# Designing a minibinder against Ectocarpus protein yippee-like

The target is protein yippee-like from Ectocarpus.

Target sequence: MPRVLTRFIEEPQVFACANCKTHLSTEGNIESKDFTTQNGRGFLINKLINVTNGPSADRSLRTGMHVCQDVYCVTCDTNVGWKYIKAFNQTERYKVGNFVLDAVKVINYHWESVD

Starting minibinder: QIPYEQIAHQLAFLAKTEEQKEAFKDAVEEAKSGKSAKDVLARLKEKYGNAIVELFKDPRVKRIIENNLKLMAKLSDKELRALQNEITKLLEAQ

Here is the predicted structure of the unmutated complex.
């Protein structure tokens, strides 16, 4: 998927990749903090930028079968979470199009405009 | 309103050799003189030769560098001075 040339977050408070500080999202994009990853807490989040998607894979989750794509920081290739592509259980369809962001893979980063 | 700090961090992350670090510091100087992203890149290839070619062997790295050079061309003079300070600090800390 092509990347937009000027992908960044204009807001001063961002979730950035912990490894390379690439802007990934904001707290305002969080739909739920009640998710987990293999590394601990995860956020269901409706928007990520500066990521690349891995191949689709079926996942058998506690809530049923899903199709997901791992997502990686565009700069350093760190796996930062996954995208829900399909949910076979109707009650889980609200996840489709959203991402789980792995909380240990990001930092709250404040950047300053010089004007 | 381009966040110059992301530019600094991305370029500093990608620079692995001393020549590559110098090249990115010079890129900011070239942008401060008003050169386009294309002209800055051409200048870096001329001055730093194989150090830049090595970075460009990875298409992902190439795209990130080209994108950041284009963003730098849109920065104000004040933002370019801030970028210069930040990238120098990051590169010197490595």
């Amino acid at each position: 998927m092509p990347r937009v040339l000027t992908r960044f977050i204009e807001e001063p408070q961002v979730f950035a990749c912990a490894n390379c500080k690439t802007h990934l999202s904001t707290e305002g994009n969080i739909e739920s903090k009640d998710f987990t990853t293999q590394n601990g807490r995860g956020f269901l989040i409706n928007k990520l930028i500066n990521v690349t998607n891995g191949p689709s894979a079926d996942r058998s989750l506690r809530t049923g079968m899903h199709v997901c794509q791992d997502v990686y920081c565009v700069t350093c290739d760190t796996n930062v979470g996954w995208k829900y592509i399909k949910a076979f259980n109707q009650t889980e369809r609200y996840k489709v199009g959203n991402f789980v962001l792995d909380a240990v893979k990001v930092i709250n980063y404040h950047w300053e405009s010089v004007d | 309103q381009i966040p110059y700090e992301q530019i600094a961090h991305q370029l500093a992350f990608l620079a692995k050799t001393e020549e590559q670090k110098e090249a990115f510091k010079d890129a900011v100087e070239e942008a401060k003189s008003g050169k386009s992203a294309k002209d800055v890149l051409a200048r870096l290839k001329e001055k730093y030769g194989n150090a830049i070619v090595e970075l460009f062997k990875d298409p992902r790295v190439k795209r990130i560098i080209e994108n950041n050079l284009k963003l730098m061309a849109k920065l104000s003079d004040k933002e370019l001075r801030a970028l210069q300070n930040e990238i120098t600090k990051l590169l010197e800390a490595q």

Every structure and outcome here is a prediction model's reading of the interface, and none is a laboratory measurement.

## The binder's helices and opening loop

The first step makes three substitutions in the binder: Tyr4 to Thr in helix 1, Asp26 to Ser in helix 2 and Arg60 to Asn in helix 5. The starting design has no reliable placement on the target, so the old residues have no known partners. Predicted affinity is lower. The variant cannot be placed either, which leaves no contacts to explain the decline.

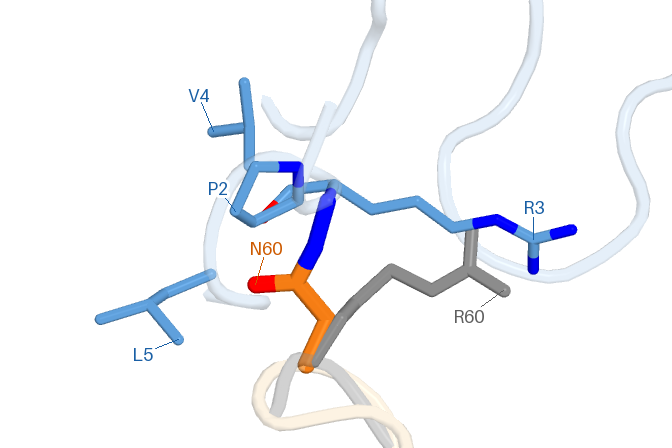
Arg60 to Asn near target Arg3, Val4 and Leu5, with the old side chain gray, the new one orange and target residues blue. Only one of the repeated predictions is pictured each time, with dashes for its possible hydrogen bonds; a bond that most other predictions lack is treated as absent in the text.

Working again from the start, the next step changes Phe13 to Glu in helix 1, with Arg60 to Gln and Ile64 to Ser in helix 5. This is expected to hurt, and the docking stays uncertain. Two hydrophobic side chains have become polar, possibly leaving less surface suited to burial.

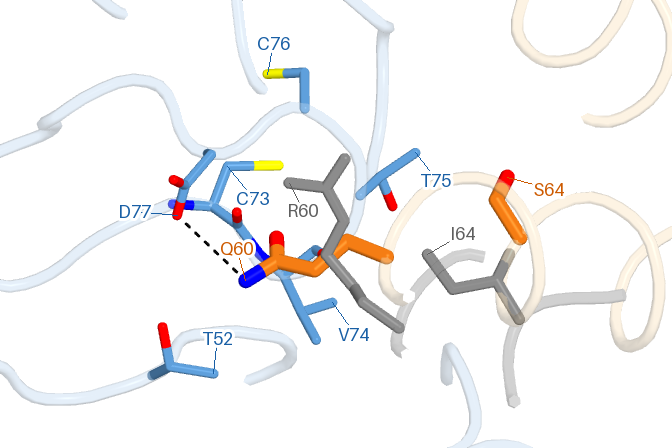
Arg60 to Gln and Ile64 to Ser, with target Val74, Thr75 and Asp77.

His9 to Asn and Phe13 to Tyr in helix 1 come next, joined by Leu90 to Phe in helix 6. Predicted affinity falls below that of the start. With neither design settling into a dependable position, the cause is unclear.

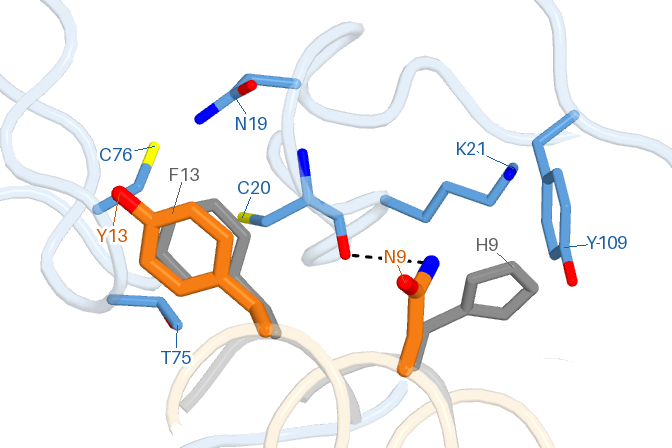
Phe13 to Tyr and His9 to Asn beside target Cys20, Lys21, Cys76 and Tyr109.

Another step combines Gln10 to Asn and Phe13 to Met in helix 1 with Glu79 to Met in helix 6. The set is expected to hurt and yields no trustworthy complex. Glu, Tyr and Met at position 13 have now each been part of a setback, though never alone.

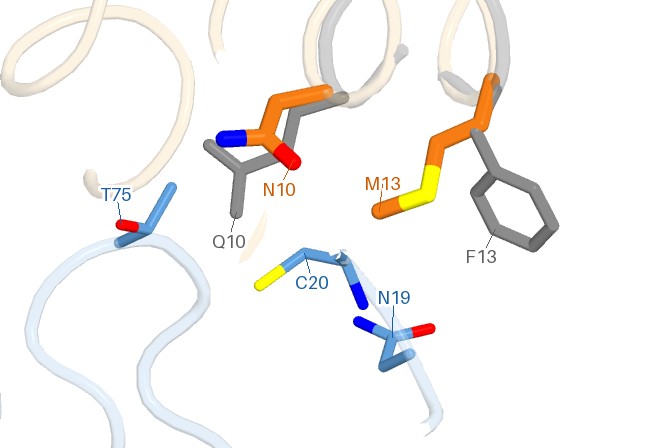
Phe13 to Met and Gln10 to Asn near target Asn19, Cys20 and Thr75.

Next come Pro3 to Asn, in the binder's opening loop, and Asn67 to Thr, in helix 5. Predicted affinity is lower than for the start. Where the binder sits remains unresolved, so no particular interaction can be blamed.

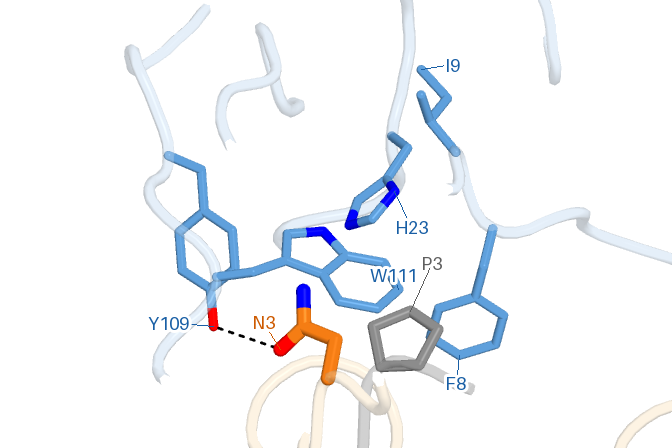
Pro3 to Asn among target Phe8, Ile9, His23 and Trp111.

Tyr4 to Lys and Asn67 to Arg put positive charges on helices 1 and 5. They are expected to hurt, again with no credible pose to show why. The starting sequence remains the best design so far.

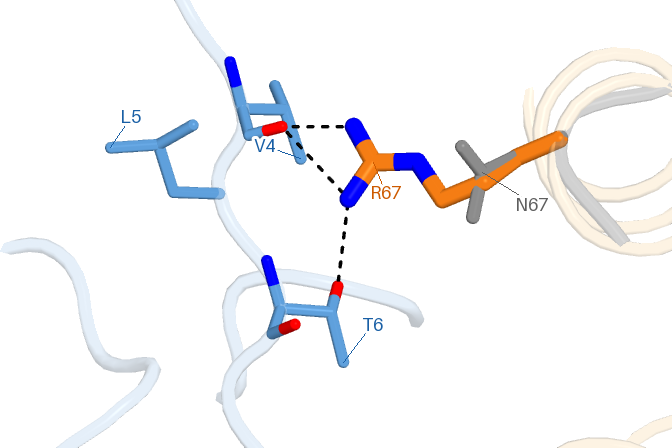
Asn67 to Arg alongside target Val4, Leu5 and Thr6.

## Helices 5 and 6 and the ends of the target

The following step pairs Leu71 to Ala in helix 5 with Lys78 to Arg in helix 6, neither old residue having an established contact. Predicted affinity is much higher, and the binder now takes up a well-defined position. Ala71 packs against target Phe8, while Arg78 lies against target Val114 and hydrogen bonds to its backbone.

A small side chain may let helix 5 approach the Phe8 ring more closely, and arginine's broad guanidinium group is well suited to backbone oxygens. Either change could be responsible. Both are carried forward in the new best design so far.

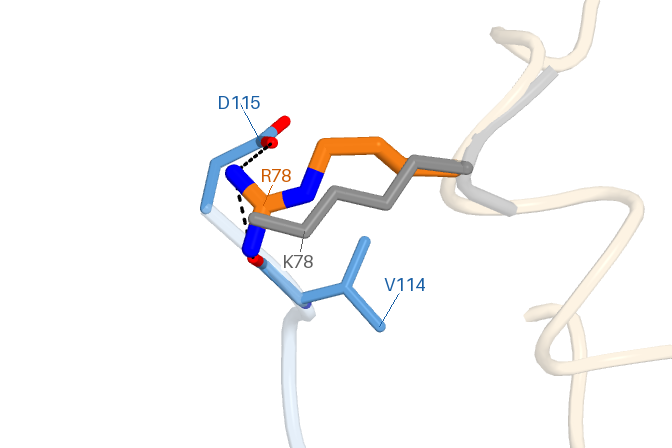
Lys78 to Arg next to target Val114 and Asp115.

On this background, a step makes Phe13 to Asn, Arg63 to Lys and Asn67 to Ile. Phe13 rests on target Cys20, Thr75 and Cys76. Arg63 hydrogen bonds to the backbone of target Val4, close to the like charge of target Arg3, and Asn67 touches target Thr6. The trio is expected to hurt badly, and the defined pose disappears. Asparagine probably cannot cover the cysteine patch as an aromatic ring does, but the helix 5 substitutions may matter as much.

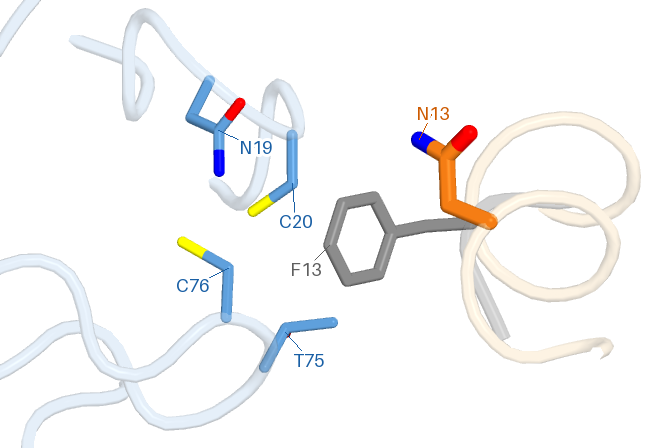
Phe13 to Asn facing target Cys20, Thr75 and Cys76.

Arg60 to His and Glu79 to Asp shorten two charged side chains. Arg60 packs on target Val74 and forms a salt bridge with target Asp77, while Glu79 touches target Val114 near the negative target Asp115. Predicted affinity drops steeply, and the model can no longer place the binder. Histidine is mostly uncharged at neutral pH and would be unlikely to keep the salt bridge. Aspartate retains the negative charge at position 79 while offering less carbon for packing.

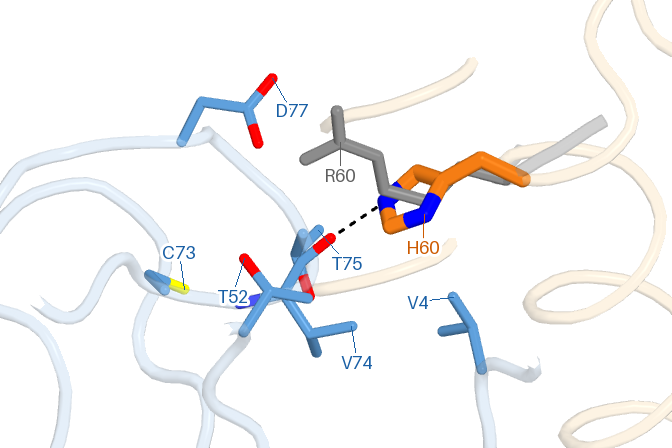
Arg60 to His with target Val74, Thr75 and Asp77.

## Around target Phe8, His23 and Thr75

The next substitutions are Pro3 to Ile and His9 to Ala. In the best design so far, Pro3 nestles against target Phe8, His23 and Trp111, and His9 leans on target Lys21. Predicted affinity is far lower, with no dependable docking. Alanine may be too short to reach Lys21, and branched isoleucine may fit awkwardly among the rings.

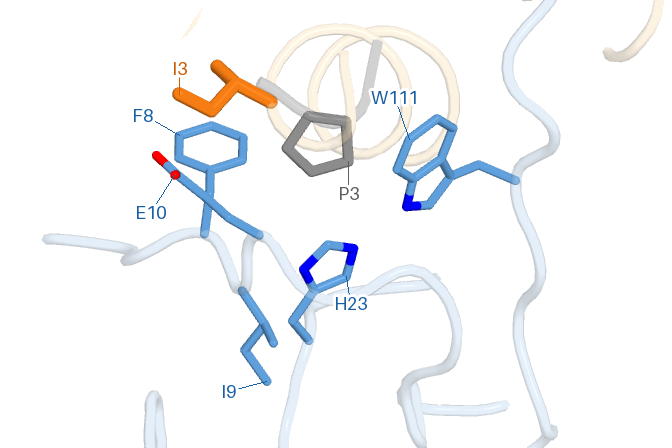
Pro3 to Ile near target Phe8, His23 and Trp111.

Pro3 to Leu changes the same spot, this time with Gln6 to Leu. Gln6 packs on target Phe8 and His23, hydrogen bonding to the backbone of target Arg7 and to both the backbone and ring of His23. The pair is expected to hurt greatly, and the pose is lost. Leucine's side chain cannot form hydrogen bonds, so it could bury those polar groups without a partner.

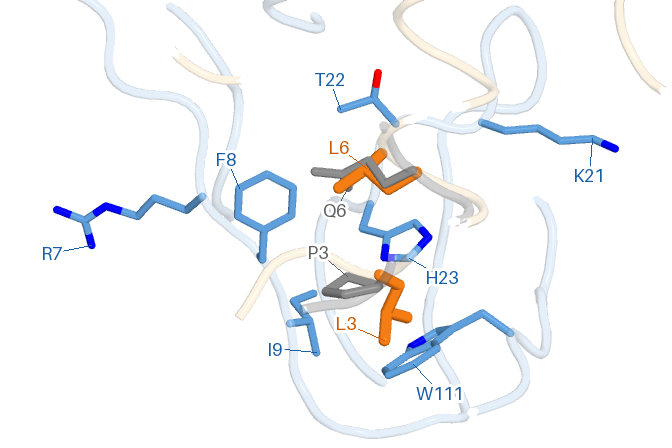
Gln6 to Leu and Pro3 to Leu, with target Arg7, Phe8, His23 and Trp111.

Gln10 to Asn and Glu79 to Met return, now with Phe13 left in place. Gln10 touches and hydrogen bonds to target Thr75, and Glu79 sits on target Val114. Predicted affinity is much lower and the complex becomes uncertain. Asparagine is one carbon shorter than glutamine and may miss Thr75. Any relief from removing a negative charge near target Asp115 is not enough to rescue the pair.

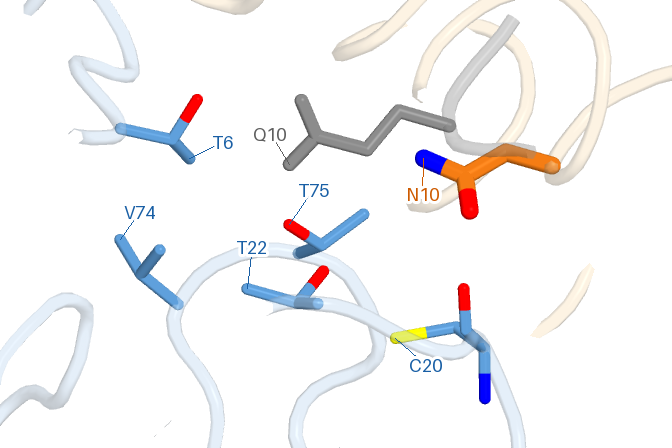
Gln10 to Asn beside target Thr22, Val74 and Thr75.

Three separate segments change with Pro3 to Val, Asn68 to Tyr and Arg78 to Phe. Pro3 meets the target's cluster of rings, Asn68 only grazes target Phe8, and Arg78 holds target Val114. A large fall in predicted affinity follows, leaving no convincing placement. Phenylalanine cannot supply arginine's hydrogen bond, and tyrosine may crowd Phe8. Ile, Leu and Val at position 3 have now all accompanied heavy losses, although other substitutions cloud each case.

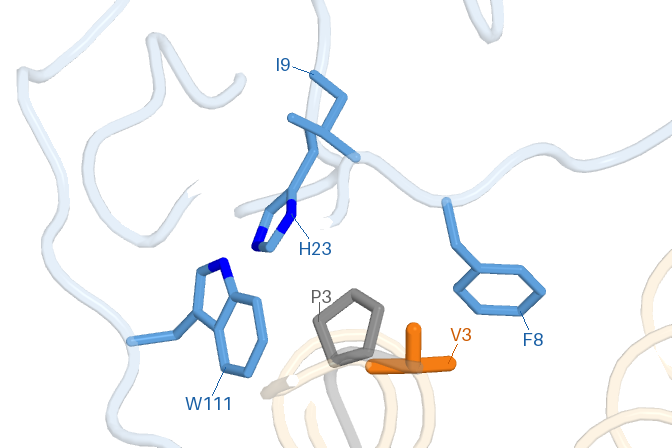
Pro3 to Val among target Phe8, Ile9, His23 and Trp111.

## Along the target's N-terminal stretch

Arg63 to Lys is tried with Asn67 to Tyr, altering the binder residues that meet the backbone of target Val4 and the side of target Thr6. The combination is expected to do serious harm, and no firm pose emerges. Lysine keeps the charge near target Arg3 but may not reproduce arginine's hydrogen bond, while tyrosine may be too large beside Thr6.

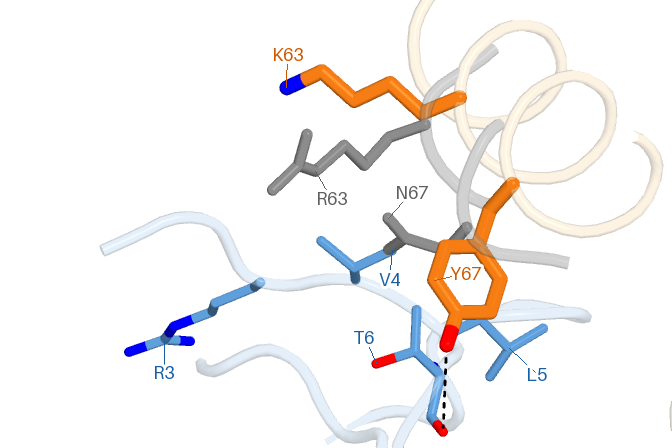
Asn67 to Tyr and Arg63 to Lys along target Arg3, Val4, Leu5 and Thr6.

Gln1 to Tyr comes with Asn67 to Leu. Gln1 hydrogen bonds through its backbone to target Glu10, and Asn67 is again the neighbor of target Thr6. Predicted affinity declines sharply, with the binder's position left in doubt. A backbone bond could survive a change of side chain, so the old contacts explain little. Still, Ile, Tyr and Leu at position 67 all appear in much poorer variants, hinting that bulky hydrophobic groups fit badly there.

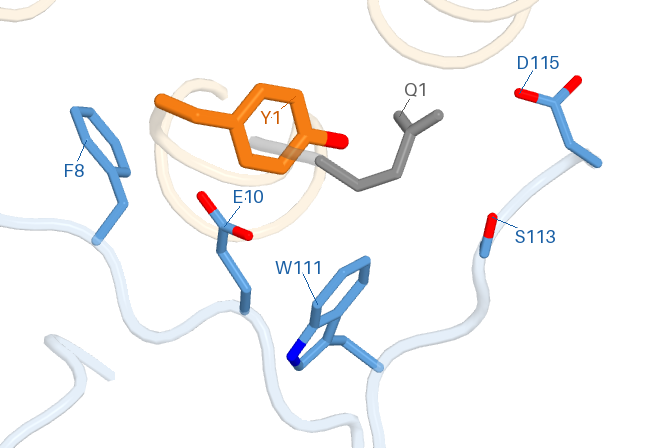
Gln1 to Tyr near target Phe8, Glu10, Trp111 and Ser113.

## The binder's N-terminus and target Trp111

Tyr4 to Val and Glu5 to Val change adjacent positions in helix 1. Tyr4 packs on target Val114, whereas Glu5 just brushes target Tyr109, His110 and Trp111. This is expected to hurt substantially, and the docking is no longer reliable. Valine branches close to the backbone and is a relatively poor helix former, so two in a row may unsettle the helix as well as removing the tyrosine ring.

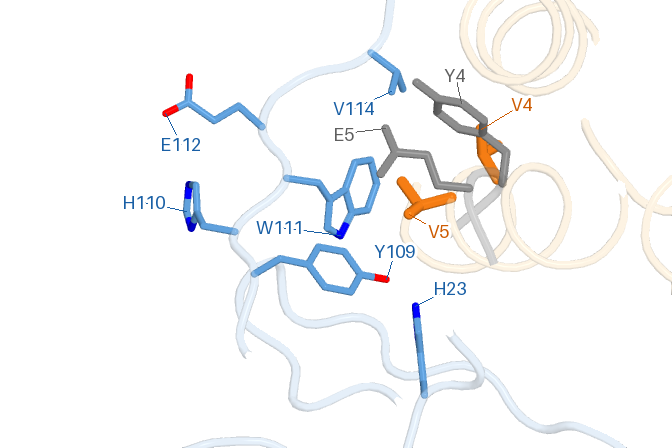
Glu5 to Val and Tyr4 to Val by target Tyr109, Trp111, Glu112 and Val114.

Glu5 to Ala revisits that light contact, accompanied by Asp77 to Glu and Leu91 to Ile in helix 6, where neither binder residue has a lasting target partner. Predicted affinity is higher, and all three substitutions enter the best design so far.

Ala5 packs on target Trp111, while binder Glu77 and Ile91 still make no consistent contact. Binder Tyr4 leaves target Val114 and hydrogen bonds to the backbone of target Glu112. Binder His9 gains a hydrogen bond to the backbone of target Lys21 and packs on target Tyr109. Meanwhile, target His23 loses its packing with Pro3 and its ring's hydrogen bond with Gln6. Small, helix-friendly alanine plausibly lets helix 1 settle against Trp111, though indirect effects from helix 6 cannot be excluded.

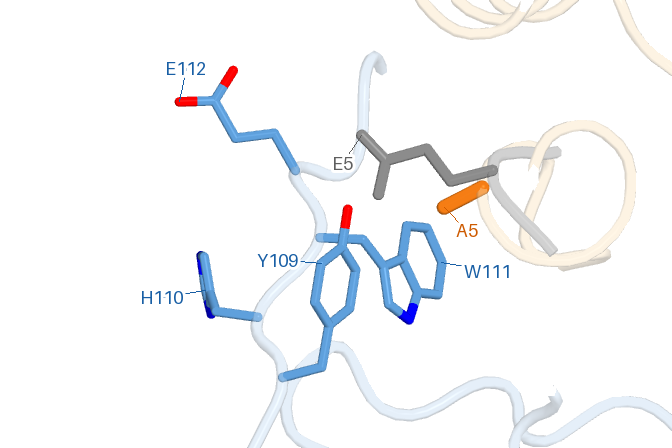
Glu5 to Ala with target Tyr109, His110, Trp111 and Glu112.

Pro3 to Asn and Asn67 to Thr, tried earlier on the starting sequence, are now applied to this design. Here Pro3 packs on target Phe8 and Trp111, and Asn67 only skims target Leu5 and Thr6. The pair is expected to help greatly, and both substitutions are kept.

Asn3 preserves the packing and adds hydrogen bonds to target His23 and the backbone of target Ile9, which the side chains of Pro, Ile, Leu and Val cannot offer. Compact Thr67 packs on target Thr6. Elsewhere, binder His9 now packs on and hydrogen bonds to target His23, and Gln1 touches target Ser113, while Ile2 leaves target Phe8. The credit cannot be divided between the substitutions. Since the same pair lowers predicted affinity in the starting sequence, its benefit probably depends on a pose that the intervening changes support.

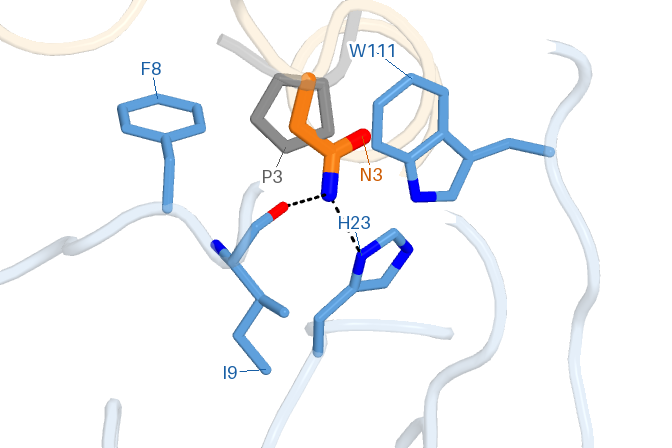
Pro3 to Asn beside target Phe8, Ile9, His23 and Trp111.

## What the target wants from a binder

That last variant is the best overall, with a confidently modelled interface and far higher predicted affinity than the start.

Final minibinder: QINYAQIAHQLAFLAKTEEQKEAFKDAVEEAKSGKSAKDVLARLKEKYGNAIVELFKDPRVKRIIETNLKAMAKLSERELRALQNEITKLIEAQ

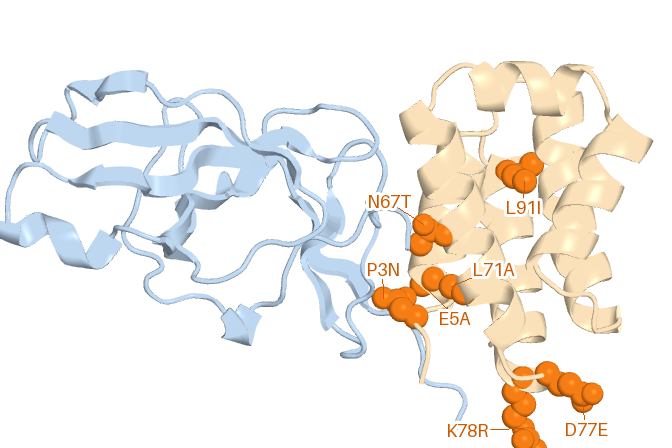
The whole final complex, with the target pale blue, the binder pale orange and side chains that differ from the start as orange spheres.

The predictions favor a binder whose opening loop and first helix combine packing with hydrogen bonds. Around target Phe8, His23 and Trp111, that means amides at binder positions 3 and 6, a small Ala5 and a hydrogen-bonding His9, with Tyr4 against target Trp111 and Glu112. Further along, Gln10 reaches target Thr22 and Thr75, and aromatic Phe13 covers target Cys20, Thr75 and Cys76.

On helix 5, they favor Arg60 for the salt bridge to target Asp77, Arg63 and Ile64 against target Leu5, and compact Thr67 and Ala71 against target Thr6 and Phe8. On helix 6, the long side chains of Arg78 and Glu79 rest on target Val114.

The predictions disfavor variants with branched hydrophobic residues at positions 3 and 6, paired valines at 4 and 5, bulky groups at 67, or shorter side chains at 9, 10 and 60. Every step changes several residues, so these preferences rest on combinations, and a pair that is expected to hurt in one background may help in another.